# Nanobody substitutions against a Leucothrix DUF479 protein

The target was a DUF479 domain-containing protein from Leucothrix, possibly a single domain of it.

Target sequence: MNYLAHLYLSQDECLSKTGNIMADFLKHVNLAEQPQGILDGIKNHQATDKFTDNHPLILGLKREFDPSYRRFVPIIIDVAYDHMLAKSWDRYHDEDLRVFTALSYTQLAAAERYMPTTMSHRLREISKHDWLASYVGVEAVEKTLIAISNRMRFDNHLDQSYGEVLQLYHLIEETFHDFFPELCAHIRAQNIESRAKVLCEVF

Starting nanobody: EVQLVESGGGLVQPGGSLRLSCVGSGRTDSIVLYGWYRQAPGQEPEFLARITRSGRIKYADSVKGRFTISRDLAKSTVYLQMDYLKPEDTAVYYCNAIFLEGAGQAWGQGTQVTVSS

This is the structural model for those sequences.
Amino acid sequence: MNYLAHLYLSQDECLSKTGNIMADFLKHVNLAEQPQGILDGIKNHQATDKFTDNHPLILGLKREFDPSYRRFVPIIIDVAYDHMLAKSWDRYHDEDLRVFTALSYTQLAAAERYMPTTMSHRLREISKHDWLASYVGVEAVEKTLIAISNRMRFDNHLDQSYGEVLQLYHLIEETFHDFFPELCAHIRAQNIESRAKVLCEVF
Amino acid sequence: EVQLVESGGGLVQPGGSLRLSCVGSGRTDSIVLYGWYRQAPGQEPEFLARITRSGRIKYADSVKGRFTISRDLAKSTVYLQMDYLKPEDTAVYYCNAIFLEGAGQAWGQGTQVTVSS
């Protein structure tokens, strides 16, 4: 799953949301220096990805992609699923998407002191123009795949994969709506973050 | 650009009630959410309640059933009705507003609530 989905599956407080995003930025993170709420958020993110990566519906969807994209398909699905979540937001959440993202950016900003520099820079760019809410438009998938391709250290064709997303669009959408309720039920049953009640410092 | 002013704090006996008000001024049309927080000396700030532009409400478990958030859209005002107050409710109470862009927020200066016999 990508940023919007991981925020959706977080607790409604700053340390949980920060931990759920920070799991993608661990290279320069000293875990001994992190508060428990962030550590539990990291575990929740890892449980989300483990369930996603091993799910029969996701494995079946991966086989539908052109074999030339095989090693990138997990990234493509993760980005495409943030679009499916944003497009169908009212089906899964009672709060308006832009209100949810605005609150989430504020909660993340309140925990910036715990973040590695690469994470804090990425989140500032995302929040400046509400990139997460822009996923309602499928063009945000293309832009995100291009950005990921440009950050890779080796030659790749991930930036050309948007055509696969469009060709498989209805299958990706159907599979998302079958999969995402099961993911939500699983993460709620795991209850990894149940003790994270510490409020952020918000002055 | 946006300013928040809290009022209605004071001294009250245990079991009593207070009604806090928070009046917003400036560019209040960009506000998507109002919240109430409190902070006792030497402690972290504590979330109490929030209300969104669409009217969705959330309460912290510690105050659910005792505190009620409401708002007056025309006056850019949010309220916190606090009932059955306890000594542990003693704190400075802050109003907060969140905007659509750039993780923007505004805070009031706070109002003291003291619950003591």

The site comprised a helical face around target Val99, Ala102, Leu103 and Thr106, acidic loop residues (Asp12, Asp94, Glu95), and the C-terminal Val202 and Phe203. All structures and binding effects here were computed, not measured. Numbering is sequential along each chain, without an antibody scheme. Substitutions refer to the binder, and the parent sequence is the best design at that point.

## p.Arg50Glu, p.Gly102Tyr, p.Gly104Leu

Binder Arg50 (CDR2) formed a salt bridge with target Asp12. In CDR3, Gly102 grazed target Ser127 and Gly104 had no lasting contact. For target binding, the combination was predicted to be strongly detrimental. No reliable pose emerged. Glutamate may have repelled Asp12, though the glycine replacements could also have contributed.

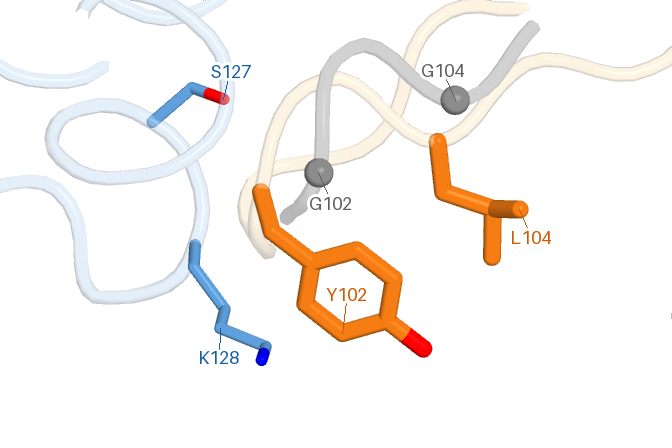
p.Gly102Tyr and p.Gly104Leu with target Ser127 and Lys128, with old side chains gray, new ones orange and target residues blue. Here and below, any dashes link polar atoms that lie close in one sampled model; the text counts only contacts that most of the models share.

## p.Arg50Met, p.Ala103Val, p.Gly104Asn

Binder Arg50 paired with target Asp12, Ala103 (CDR3) brushed target Tyr105, Thr106 and Ala109, and Gly104 lacked a steady partner. The set was predicted to strongly disfavor complex formation. The binder could not be placed confidently, perhaps partly because methionine offers length without charge.

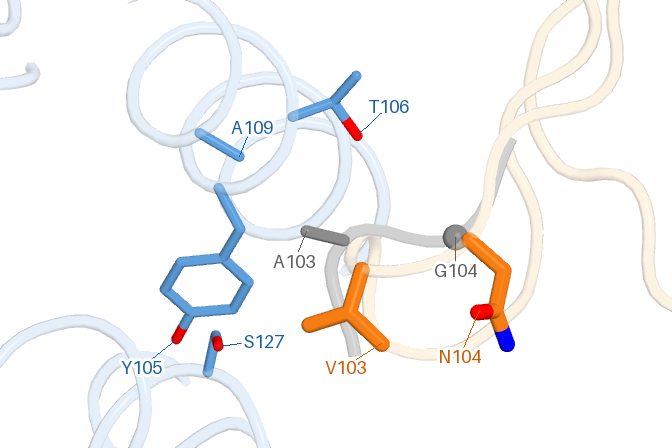
p.Ala103Val and p.Gly104Asn, overlaid on the parent pose, with target Tyr105, Thr106, Ala109 and Ser127.

## p.Val32Ile, p.Ile98Pro, p.Phe99Tyr

Binder Val32 (CDR1) rested on target Val99. In CDR3, Ile98 packed against target Ala102 and Thr106, while Phe99 skimmed Ala102. The takeaway was that predicted binding deteriorated. Ile32 added contact with Ala102 and Tyr99 stayed peripheral, but Pro98 only grazed Thr106. Proline may have cost packing and constrained the loop.

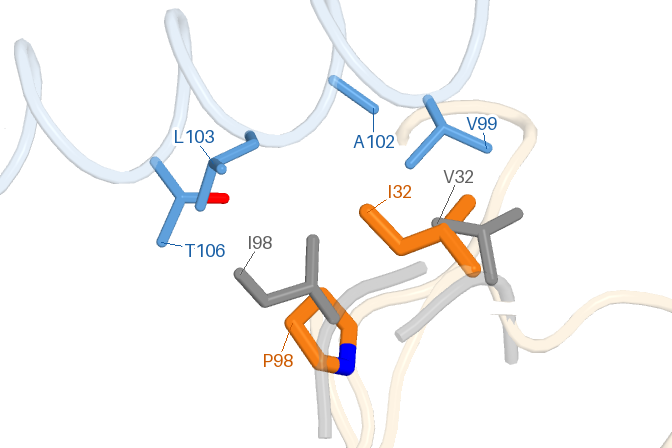
p.Val32Ile and p.Ile98Pro with target Val99, Ala102, Leu103 and Thr106.

## p.Arg50Ile

This substitution changed only binder Arg50, the salt-bridge partner of target Asp12. In modelled binding, it was severely detrimental. No dependable pose remained. Losing this arginine was therefore enough to upset the model, suggesting that its charge anchored the binder.

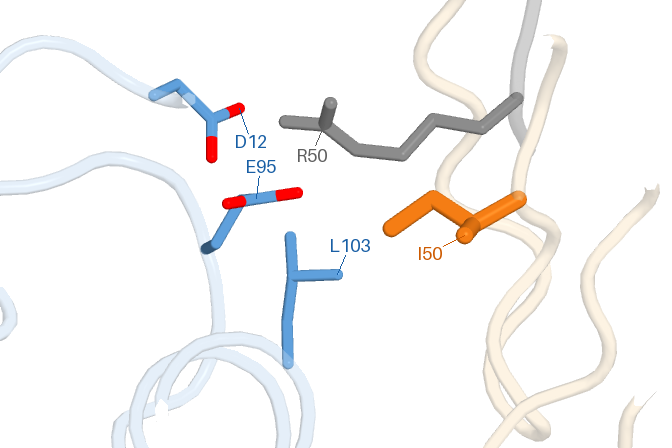
p.Arg50Ile with target Asp12, Glu95 and Leu103.

## p.Ile98Val, p.Glu101Val, p.Gly104Arg

Binder Ile98 lay against target Ala102 and Thr106, while Glu101 and Gly104 in the same loop had no persistent contacts. Together, the substitutions likely favored complex formation in the model, and the variant became the parent sequence. Val98 kept both contacts, Val101 had no steady partner, and Arg104 brushed Thr106. These contacts did not explain the gain, although a more positive loop might have suited the acidic target.

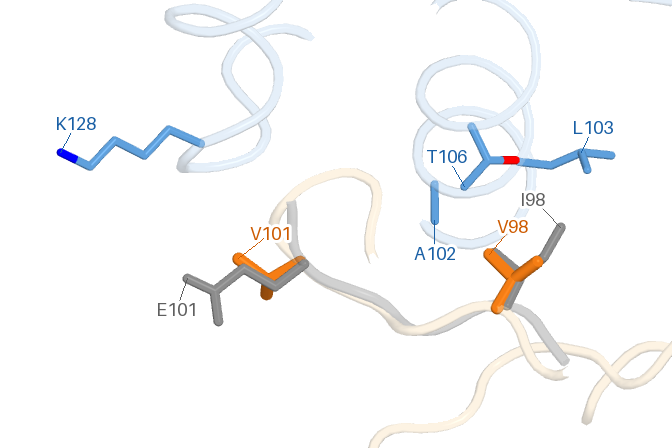
p.Ile98Val and p.Glu101Val with target Ala102, Leu103, Thr106 and Lys128.

## p.Leu100Val, p.Gly102Ser, p.Arg104Gly

In CDR3, Leu100 packed against target Arg98, Gly102 made a backbone-to-backbone hydrogen bond with target Ser127, and Arg104 grazed target Thr106. The upshot was weaker predicted binding. Ser102 kept the bond, Gly104 still brushed Thr106, and framework Pro45 gained target Glu201. Val100 only skimmed Arg98 and Ala102, so its shorter reach was one possible cause.

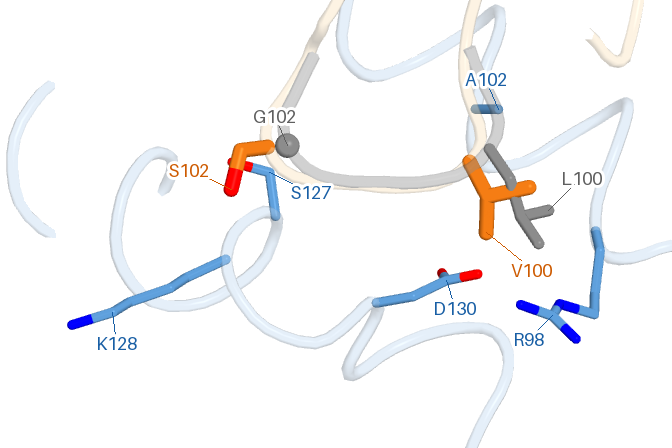
p.Leu100Val and p.Gly102Ser with target Arg98, Ala102, Ser127, Lys128 and Asp130.

## p.Leu100Gln

Binder Leu100 offered only nonpolar packing against target Arg98. For predicted binding, the substitution was beneficial, and it was carried forward. Gln100 retained the packing and hydrogen-bonded to the Arg98 backbone and target Asp130. Binder Val101 also settled against target His129, although Lys58 lost a bond to the target Asp12 backbone. The amide probably suited this polar edge by satisfying groups that leucine could not.

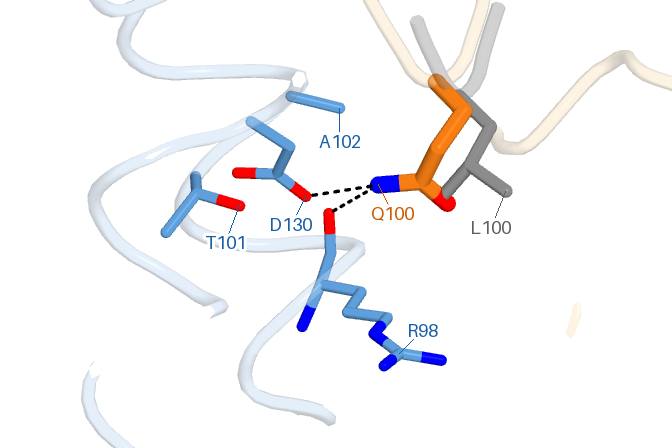
p.Leu100Gln with target Arg98, Thr101, Ala102 and Asp130.

## p.Ser54Tyr, p.Phe99Leu, p.Ala103Val

Binder Ser54 (CDR2) lightly touched target Glu95, Phe99 grazed target Ala102, and Ala103 packed against target Tyr105. The trio was expected to strongly disfavor complex formation. Tyr54 reached target Asp96 and Val99, Val103 added Thr106, and Leu99 stayed marginal. Despite gains elsewhere, framework Gln39, Pro45 and Tyr94 all lost target Phe203, suggesting that added bulk shifted the binder.

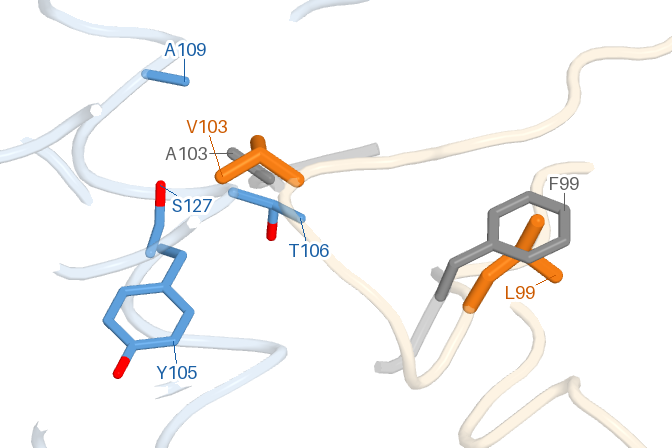
p.Ala103Val and p.Phe99Leu with target Tyr105, Thr106, Ala109 and Ser127.

## p.Arg56Ile

Binder Arg56 (CDR2) lay against target Asp94 and Glu95, without the Asp94 salt bridge it had made initially. In short, computed binding improved, and Ile56 joined the parent sequence. It kept both contacts, while binder Arg53 gained a salt bridge with target Asp96 and packing on Val99. A compact side chain may have let CDR2 settle more favorably.

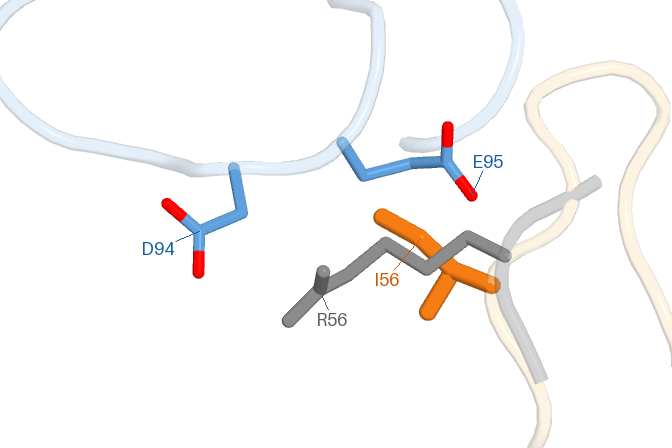
p.Arg56Ile with target Asp94 and Glu95.

## p.Arg50Asn, p.Arg53Asn, p.Gly102Val

Binder Arg50 and Arg53 paired with target Asp12 and Asp96 and packed against Leu103 and Val99, respectively. Gly102 bonded to the target Ser127 backbone. As far as predicted binding went, the set was highly detrimental. No credible pose was found, consistent with a need for Arg50, though the individual effects could not be separated.

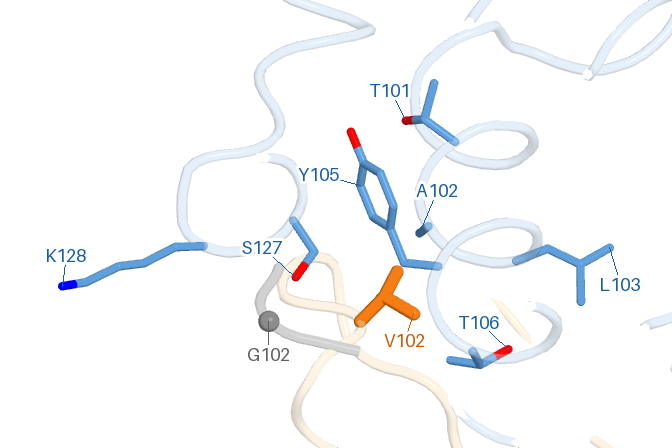
p.Gly102Val, overlaid on the parent pose, with target Thr101, Ala102, Leu103, Tyr105, Thr106, Ser127 and Lys128.

## p.Ile56His, p.Val101Asn, p.Gly102Leu

Binder Ile56 contacted target Asp94 and Glu95, Val101 rested on target His129, and Gly102 bonded to target Ser127. These changes likely disfavored the modelled complex by a wide margin. His56 kept only Asp94, Asn101 merely brushed target Lys128, and Leu102 retained its backbone bond while packing against Lys128. Binder Gln100 lost both hydrogen bonds and Lys58 its packing on target Asp12, suggesting that both loops had shifted.

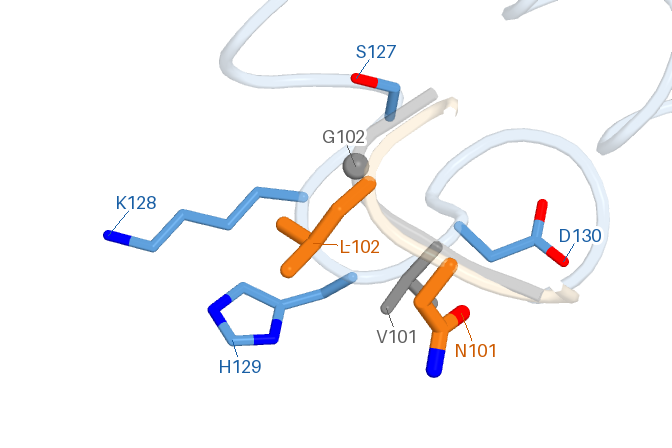
p.Gly102Leu and p.Val101Asn with target Ser127, Lys128, His129 and Asp130.

## p.Leu33Tyr

Binder Leu33 (CDR1) packed against target Leu103. The takeaway was a sharp fall in predicted binding. Tyr33 kept that contact and hydrogen-bonded to target Thr106, but binder Val101 lost target His129. The ring may have been too bulky here, although the contacts did not fully explain the drop.

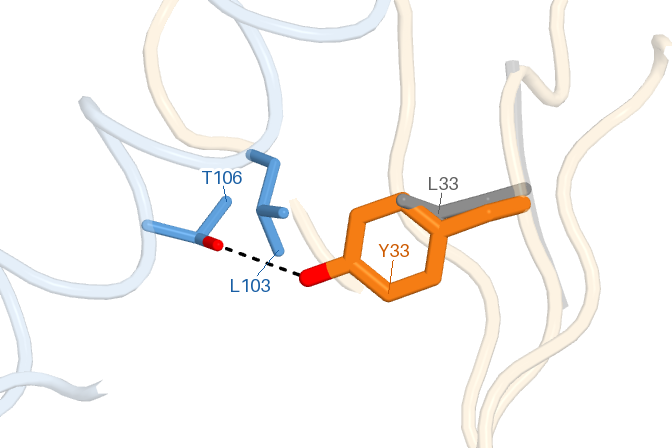
p.Leu33Tyr with target Leu103 and Thr106.

## p.Ala103Asp

Binder Ala103 sat against target Tyr105 and Thr106. For binding, this substitution was computed to be very detrimental. Asp103 contacted Tyr105 and Ala109 instead. Binder Gln100 lost both hydrogen bonds, and Val32 replaced Arg53 against target Val99. A larger, charged side chain probably fitted poorly against this uncharged helical patch and displaced CDR3.

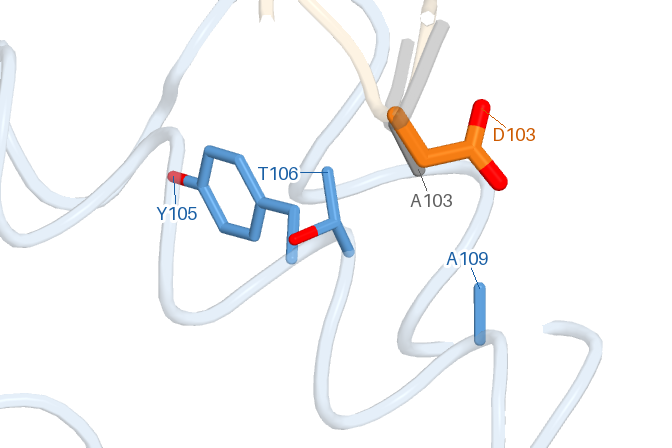
p.Ala103Asp with target Tyr105, Thr106 and Ala109.

## p.Ile56Arg, p.Phe99Leu, p.Val101Ser

Binder Ile56 lay against target Asp94 and Glu95, Phe99 skimmed target Ala102, and Val101 contacted target His129. The combination was predicted to disfavor complex formation. Arg56 regained the Asp94 salt bridge and Leu99 remained peripheral, but Ser101 only grazed target Ser127 and Lys128. Binder Gln100 lost target Asp130, Ala103 lost Thr106, and Lys58 stopped packing on Asp12. These losses apparently outweighed the restored charge pair.

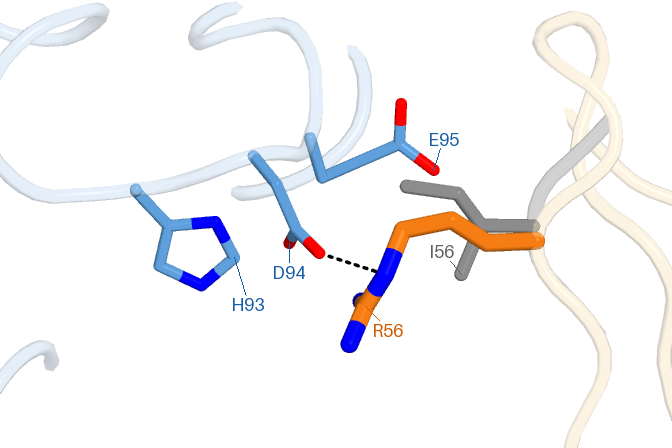
p.Ile56Arg with target His93, Asp94 and Glu95.

## p.Ser54Leu

Binder Ser54 now hydrogen-bonded to target Glu95. The upshot was much poorer predicted binding. Leu54 packed against target Asp96 instead, and binder Ile56 lost target Asp94, despite new framework contacts with target Lys197 and Leu199. Like tyrosine earlier, leucine was probably too large for this acidic loop, and it could not supply serine's hydrogen bond.

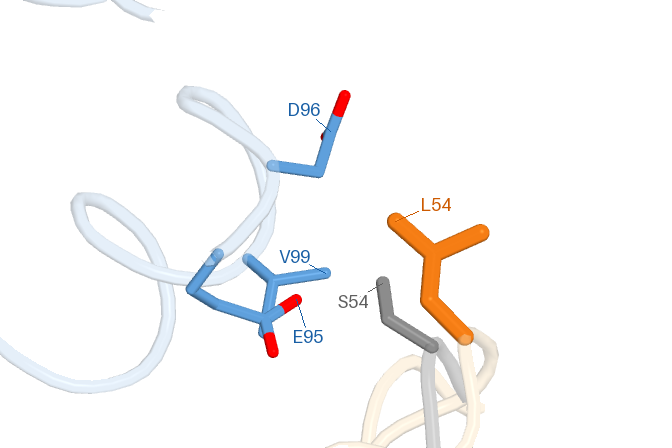
p.Ser54Leu with target Glu95, Asp96 and Val99.

## The final design and the target's preferences

The best design carried p.Arg56Ile, p.Ile98Val, p.Leu100Gln, p.Glu101Val and p.Gly104Arg. It was predicted to bind far better than the starting nanobody, with a confidently modelled interface.

Final sequence: EVQLVESGGGLVQPGGSLRLSCVGSGRTDSIVLYGWYRQAPGQEPEFLARITRSGIIKYADSVKGRFTISRDLAKSTVYLQMDYLKPEDTAVYYCNAVFQVGARQAWGQGTQVTVSS

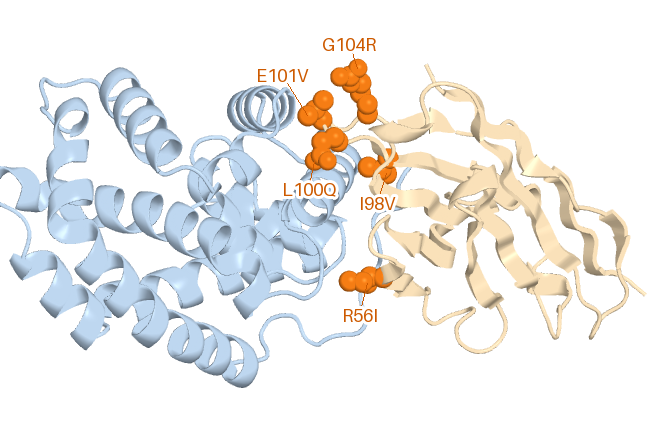
The final complex, with the target pale blue, the binder pale orange and side chains differing from the start as orange spheres.

Against the target's acidic loops, the predictions favored binder Arg50 at Asp12, a small hydrogen-bonding Ser54 at Glu95, and isoleucine over arginine at position 56. Binder Lys58 and Arg53 added salt bridges to Asp12 and Asp96.

On the helical face, they favored modest nonpolar side chains: binder Leu33 on target Leu103, Val98 on Ala102 and Thr106, and Ala103 on Tyr105 and Thr106. At the polar edge, binder Gln100 linked target Arg98 and Asp130. Binder Val101 on target His129 and Gly102 at Ser127 accompanied it, though neither was tested alone. Framework Tyr37, Pro45 and Trp107, never varied, covered target Val202 and Phe203.

The predictions argued against replacing binder Arg50, adding bulk at positions 33 or 54, or placing an acid at 103. An extra hydrogen bond or salt bridge was no guarantee of better predicted binding when established contacts were lost elsewhere.